The GRAM domain of Dictyostelium discoideum cyclic GMP-binding protein D poses a mixed chemical problem. At this site, hydrophobic side chains lie among lysines and beside an asparagine-rich loop, so a binder must cover nonpolar surface while accommodating groups that are costly to remove from water.

Target sequence: SSFRTKFGLSQDEVIIKRYQCKHNNMNGTLYITKHNLCFEGKFLGINKNKTIPFDRTDKILTVDKNI

Starting antibody Fv: VH: EVQLVQSGAEVKKPGSSVKVSCKASGGIFRLYTVSWVRQAPGQGLEWMGGISPIFDATNYAQKFQGRVTITADESTSTAYMELSSLRSEDTAVYYCARGPVFFVDYIIWGQGTLVTVSS VL: NFMLTQPHSVSESPGKTVTISCTRSSGSIDSNELYWYQQRPGSAPTTVIYRGSERPSGVPDRFSGSIDSSSNSASLTISGLKTEDEADYYCQSYGDEKQPLVFGGGTKLTVL

A model of the two together, with the target as the first chain:
Amino acid sequence: SSFRTKFGLSQDEVIIKRYQCKHNNMNGTLYITKHNLCFEGKFLGINKNKTIPFDRTDKILTVDKNI
Amino acid sequence: EVQLVQSGAEVKKPGSSVKVSCKASGGIFRLYTVSWVRQAPGQGLEWMGGISPIFDATNYAQKFQGRVTITADESTSTAYMELSSLRSEDTAVYYCARGPVFFVDYIIWGQGTLVTVSS
Amino acid sequence: NFMLTQPHSVSESPGKTVTISCTRSSGSIDSNELYWYQQRPGSAPTTVIYRGSERPSGVPDRFSGSIDSSSNSASLTISGLKTEDEADYYCQSYGDEKQPLVFGGGTKLTVL
């Protein structure tokens, strides 16, 4: 789909959770997938898209819970 | 434990430059924004600029535009702030402060670096 | 652009409770973007409240934060005051791209 293509994800990736983010100078949508943290929106008024693979560490999952 | 350790105090002459370092321990460096905040004697906190490596973004307060350069070296987990054309009113304690980009969590401050500008 | 206004100073006796206010001049105050810092004399600031009411590990529960939407303000409340709480306290929020970190002017707390 366009979501997977946009963030460079494998065909098996599905969205587990979405957050609307208006914090830390971000305005956009943060997606949690099984293996990735994906952001689309604006940072400091500039359009940004980023995909960040989760480490296998619980630190990434703990970070997600603080959103 | 997450810590920010800054370089030592400096005494500078007017017209020169200073470069202050801020080494971070803990966390994945590029997932944080490092801000630089200064405090003149007896004064409040003044934001100077910041860097967010994950977004390749650097921004500066208008007051310092053209005199401040903020950089980061991910391989050493170190951010830098360089202030040029120093004046006596730049005498202040310079702090780095680090907060996460993608989640809301508390900000951690470095210990501060005193920069004294005098003839 | 907005300002965060704090009283210049507050004082109270040991064991009592003090509240420090932080009023936002325009736009709605948002707990997810509201922080409190303590700065003891000669020391760096440290975070005592984030996300309006959350405490970092190691911050005693006698420190609490709250938001009052009707007055567009945040409050830092310190109960059971100790002499070690004597410090400057700053609130901070996030602004626009021209000033991402907006600090209040600071409040000197005296414990007498």

All structures and outcomes here come from computed predictions, with no affinity measured. Binder residues carry H: or L: for the heavy or light chain, and target residues have no prefix. Numbering is sequential along each chain.

## Step 1: H:Gly99 and L:Asp96

Changing H:glycine 99 to glutamate and L:aspartate 96 to asparagine is expected to strengthen the complex. Neither original residue has a steady contact, whereas H:Glu99 hydrogen-bonds to Asn24 and L:Asn96 grazes Asn25. CDR-H3 also loses backbone hydrogen bonds to His23 and Asn24. Neither change can be credited alone, and both enter the working design.

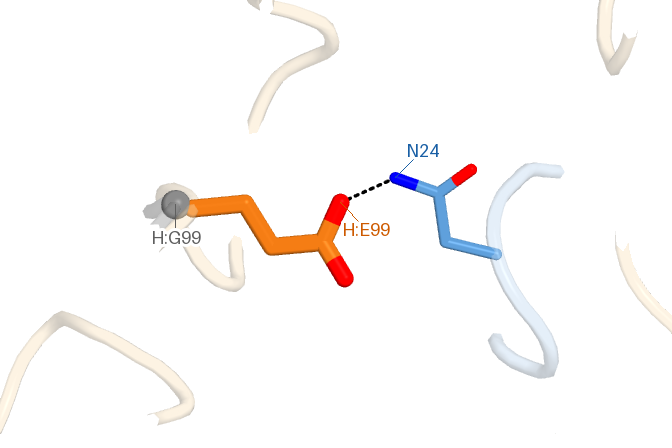
H:glycine 99 (gray) to glutamate (orange), with target Asn24 in blue. Throughout, dashed lines are the polar contacts of just the one model drawn; some don't hold up in repeat predictions, and the text doesn't count them.

## Step 2: L:Asn32

For L:asparagine 32 to tyrosine, the predicted binding outlook is neutral. Neither side chain steadily reaches the target from CDR-L1, which may explain the indifference. The asparagine stays.

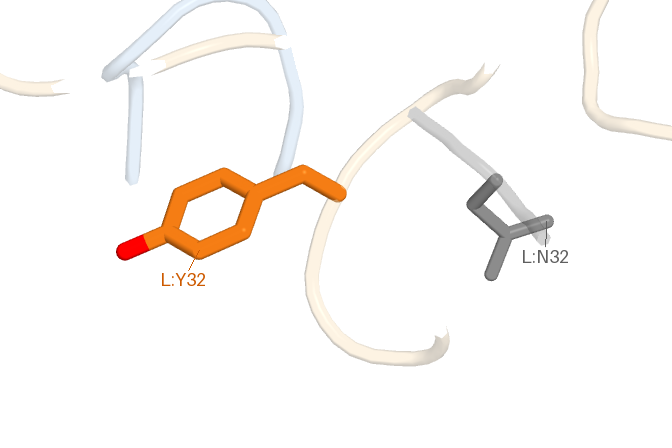
L:asparagine 32 to tyrosine, with the old binder overlaid on the new pose and no target residue close enough to draw.

## Step 3: H:Ala57 and H:Phe102

After changing H:alanine 57 to asparagine and H:phenylalanine 102 to methionine, computed affinity turns out far lower. The alanine rests against Phe43, and the phenylalanine sits among Met26, Leu30, Leu37, Phe39 and Ile52. The variant cannot be placed reliably, so its contacts are unknown. Losing aromatic packing or introducing an amide beside Phe43 could be responsible. Both changes are discarded.

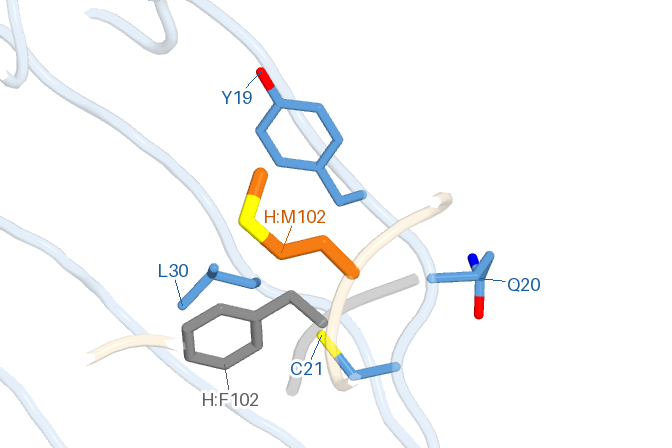
H:phenylalanine 102 to methionine, with the old binder overlaid on the new pose near Tyr19, Gln20, Cys21 and Leu30.

## Step 4: H:Ile28

In the model, the H:isoleucine 28 to threonine variant seems to bind less strongly than the working design. Isoleucine in CDR-H1 lies along Arg56, Thr57 and Asp58, while threonine only brushes Lys59. The smaller, more polar residue probably covers this helix end poorly, and hydrogen bonds to Asn24 and Asn25 disappear elsewhere. Isoleucine is retained.

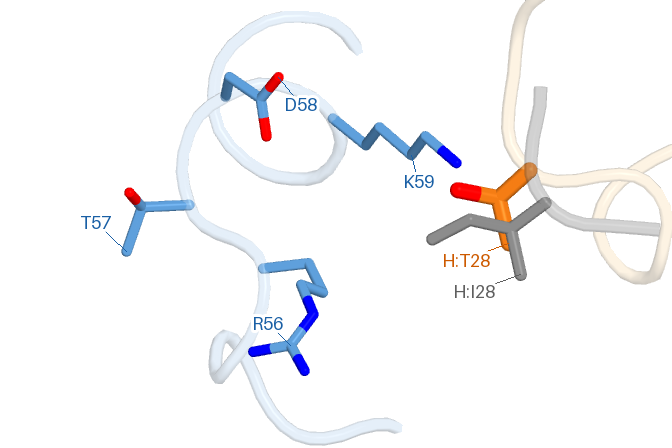
H:isoleucine 28 to threonine beside Arg56, Thr57, Asp58 and Lys59.

## Step 5: H:Ile28 and L:Glu97

Pairing H:isoleucine 28 to threonine with L:glutamate 97 to lysine is expected to leave the complex about as stable. Here threonine packs against Asp58 and hydrogen-bonds to it, while lysine preserves the glutamate's contact with Leu44. Comparison with step 4 suggests that lysine offsets the threonine's cost, although its own contact does not show how. Neither is adopted.

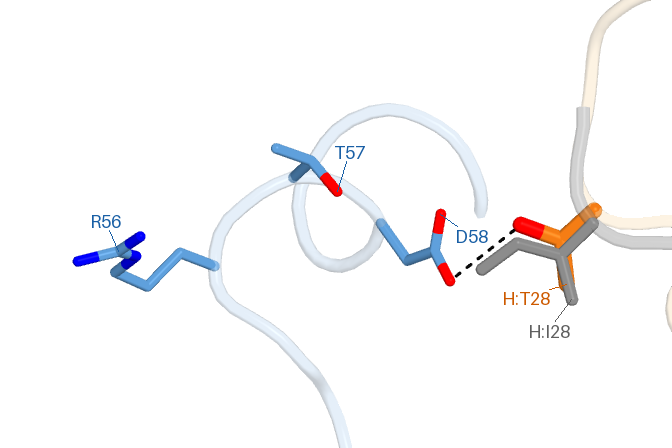
H:isoleucine 28 to threonine beside Arg56, Thr57 and Asp58.

## Step 6: H:Gly27 and H:Asp56

The modelled outlook for H:glycine 27 to asparagine with H:aspartate 56 to alanine is essentially unchanged binding. H:27 has no lasting contact in either form, and alanine gives up only a marginal approach to Lys50. Both positions appear peripheral in this pose, and the working design stands.

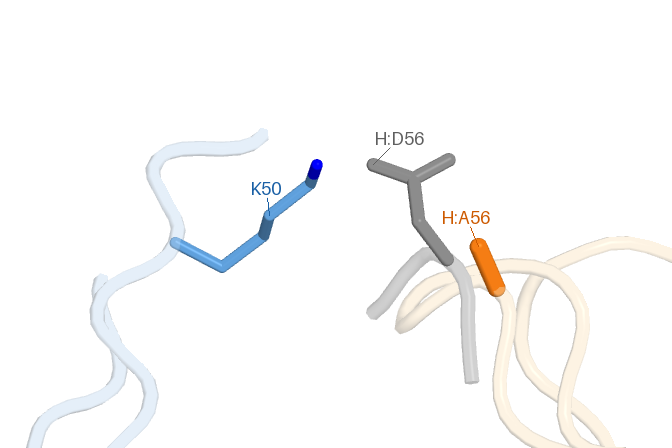
H:aspartate 56 to alanine near Lys50.

## Step 7: H:Ala57

Predicted affinity following H:alanine 57 to valine turns out higher. Both residues meet Phe43 from CDR-H2, so no new partner explains the gain. The branched side chain plausibly fills the space against the ring more completely. Valine is carried forward.

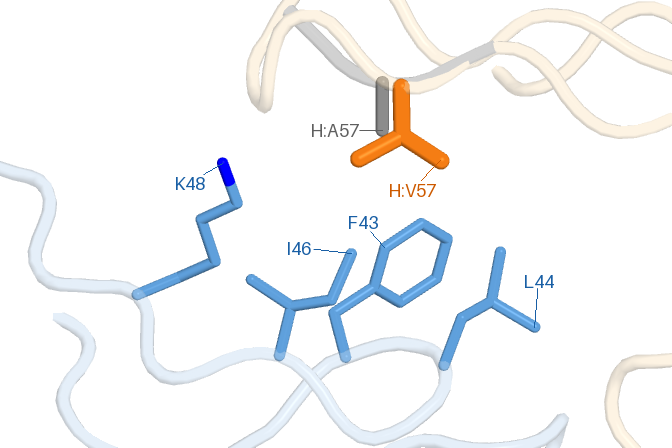
H:alanine 57 to valine among Phe43, Leu44, Ile46 and Lys48.

## Step 8: H:Leu31

The H:leucine 31 to phenylalanine variant seems, by prediction, to bind more weakly than the working design. Either side chain touches Thr57 and Ile60, but the binder shifts and CDR-H2 loses packing against Phe43, Lys48 and Lys50. The rigid ring may be too bulky, at a cost that a new salt bridge from H:Arg30 to Asp58 does not repay. Leucine remains.

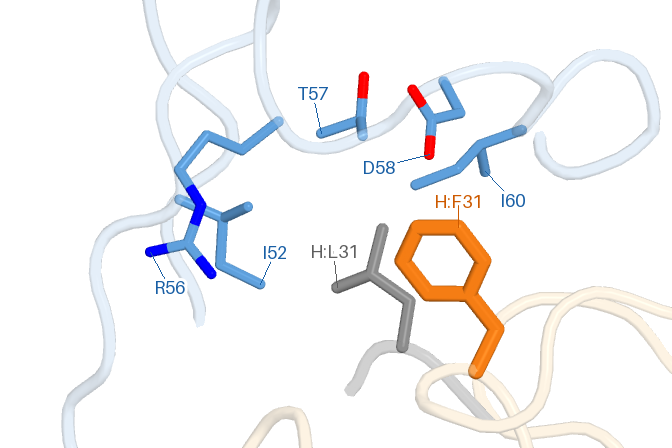
H:leucine 31 to phenylalanine among Ile52, Arg56, Thr57, Asp58 and Ile60.

## Step 9: H:Arg30

Changing H:arginine 30 to aspartate is expected to make little difference to the complex. It removes a positive charge near Lys50, but aspartate finds no steady partner. Any relief of repulsion may be small, and other contacts are both gained and lost. Arginine is kept.

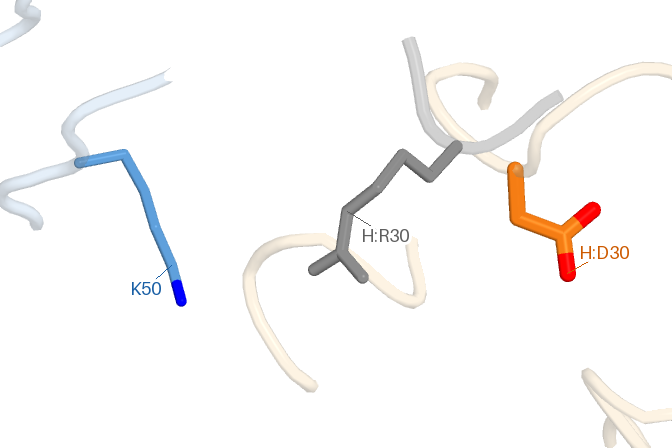
H:arginine 30 to aspartate near Lys50.

## Step 10: H:Thr33

For H:threonine 33 to isoleucine, the computed binding outlook is positive. Threonine scarcely reaches Phe43, whereas isoleucine settles against Asn25, Phe43 and Leu44. Replacing a hydroxyl with a larger hydrocarbon group probably suits this largely nonpolar patch. The binder repositions, bringing H:Arg30 onto Arg56 and drawing H:Phe55 away from Lys48. Isoleucine joins the working design.

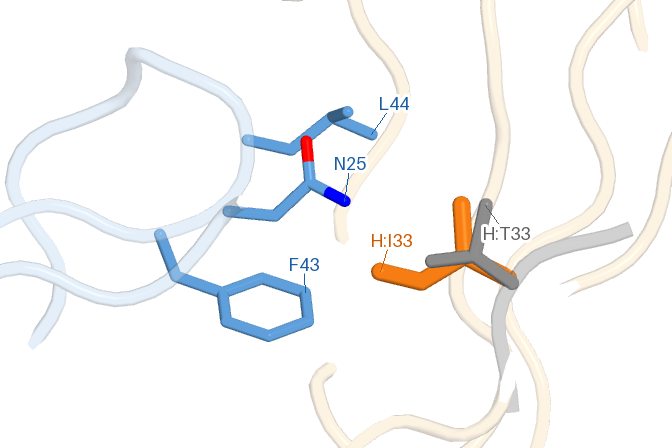
H:threonine 33 to isoleucine beside Asn25, Phe43 and Leu44.

## Step 11: L:Pro100

Modelled affinity following L:proline 100 to asparagine turns out lower. The proline in CDR-L3 presses against Leu44, while asparagine merely skims Asn25 and Leu44 in an altered pose. Proline may supply both nonpolar surface and a restraint on loop shape, and it is retained.

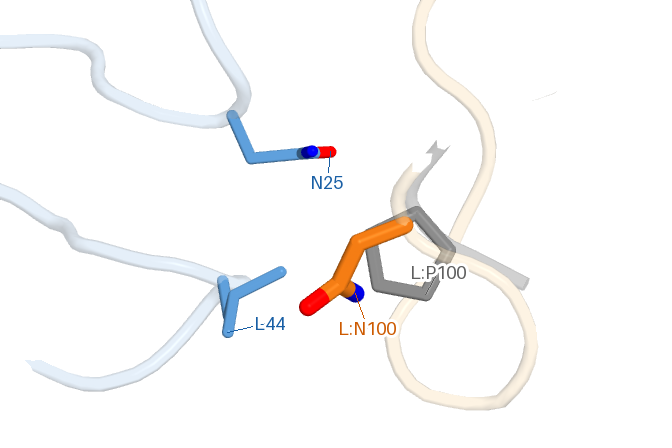
L:proline 100 to asparagine near Asn25 and Leu44, with the old binder overlaid on the new pose.

## Step 12: H:Thr58, L:Asn32 and L:Glu97

The variant combining H:threonine 58 to isoleucine, L:asparagine 32 to tyrosine and L:glutamate 97 to glycine seems, in the model, to bind more strongly than the working design. H:Ile58 just reaches Ile46, where threonine has no steady contact. L:Tyr32 trades faint contacts with His23 and Asn24 for packing against Lys22. L:Gly97 only grazes Lys42 and Gly45, whereas glutamate rests on Gly45.

Nearby, H:Asp56 gains a salt bridge to Lys50 and L:Asn96 a hydrogen bond to Asn27. Tyrosine alone is neutral in the earlier setting of step 2, and no single change can be credited here. All three are kept.

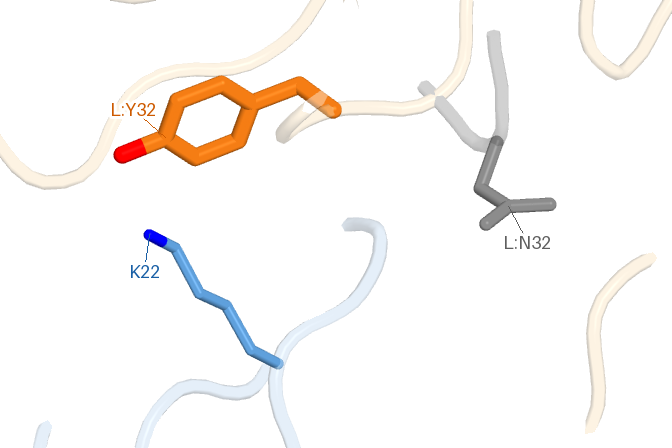
L:asparagine 32 to tyrosine beside Lys22, with the old binder overlaid on the new pose.

## Step 13: H:Phe103

Changing H:phenylalanine 103 to tryptophan is expected to leave the complex much as it is. Phenylalanine has no persistent contact, while the larger indole reaches Ile60. That contact may be too peripheral to matter, and phenylalanine stays.

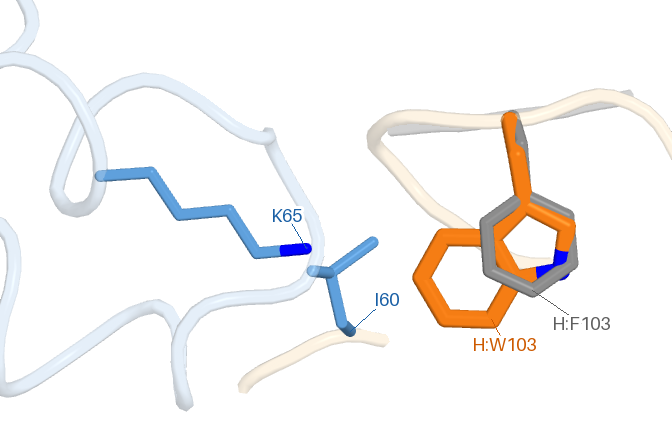
H:phenylalanine 103 to tryptophan near Ile60 and Lys65.

## Step 14: L:Tyr94

For L:tyrosine 94 to methionine, the predicted binding outlook is strongly negative. Tyrosine spans Asn24 and Asn25, but methionine meets only Asn24. The binder moves, and H:Arg30 loses its hold on Arg56. The flat ring may therefore help orient the whole Fv against the asparagine loop. Tyrosine is retained.

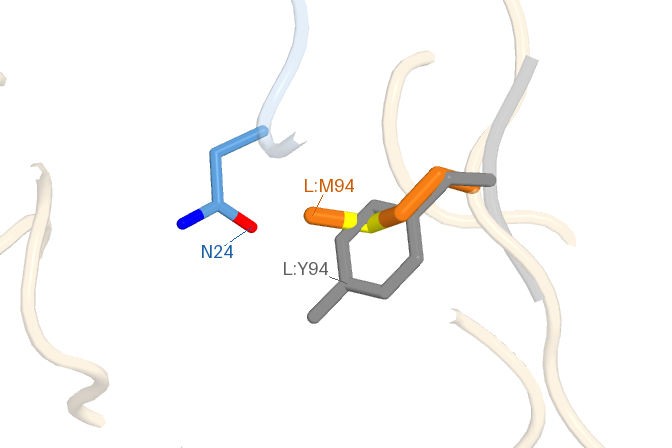
L:tyrosine 94 to methionine beside Asn24, with the old binder overlaid on the new pose.

## The resulting interface

The best design is that of step 12, which also carries the changes from steps 1, 7 and 10. It is predicted, with a confident pose, to bind far better than the starting Fv.

Final sequence: VH: EVQLVQSGAEVKKPGSSVKVSCKASGGIFRLYIVSWVRQAPGQGLEWMGGISPIFDVINYAQKFQGRVTITADESTSTAYMELSSLRSEDTAVYYCAREPVFFVDYIIWGQGTLVTVSS VL: NFMLTQPHSVSESPGKTVTISCTRSSGSIDSYELYWYQQRPGSAPTTVIYRGSERPSGVPDRFSGSIDSSSNSASLTISGLKTEDEADYYCQSYGNGKQPLVFGGGTKLTVL

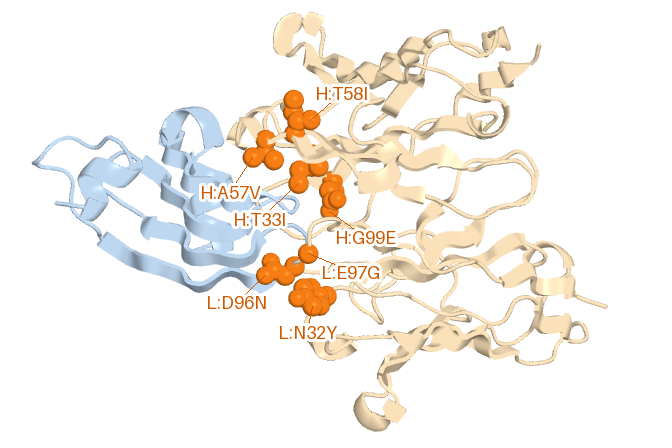
The final complex, with the target pale blue, the binder pale orange and side chains that differ from the start as orange spheres.

The predictions favor compact hydrophobic side chains around Phe43 and Leu44: isoleucine at H:33, valine at H:57 and proline at L:100. H:Phe55 and H:Phe102 extend this cover toward Phe39 and Leu37, although neither is tested alone. At the asparagine loop, they favor the ring of L:Tyr94, accompanied in the final model by hydrogen bonds from L:Tyr35, H:Glu99 and L:Asn96. Near the helix, aliphatic H:Ile28 and H:Leu31 are preferred.

The same predictions argue against a bulky ring at H:31, asparagine at L:100 and threonine alone at H:28. They most strongly disfavor methionine at L:94 and the pairing of asparagine at H:57 with methionine at H:102.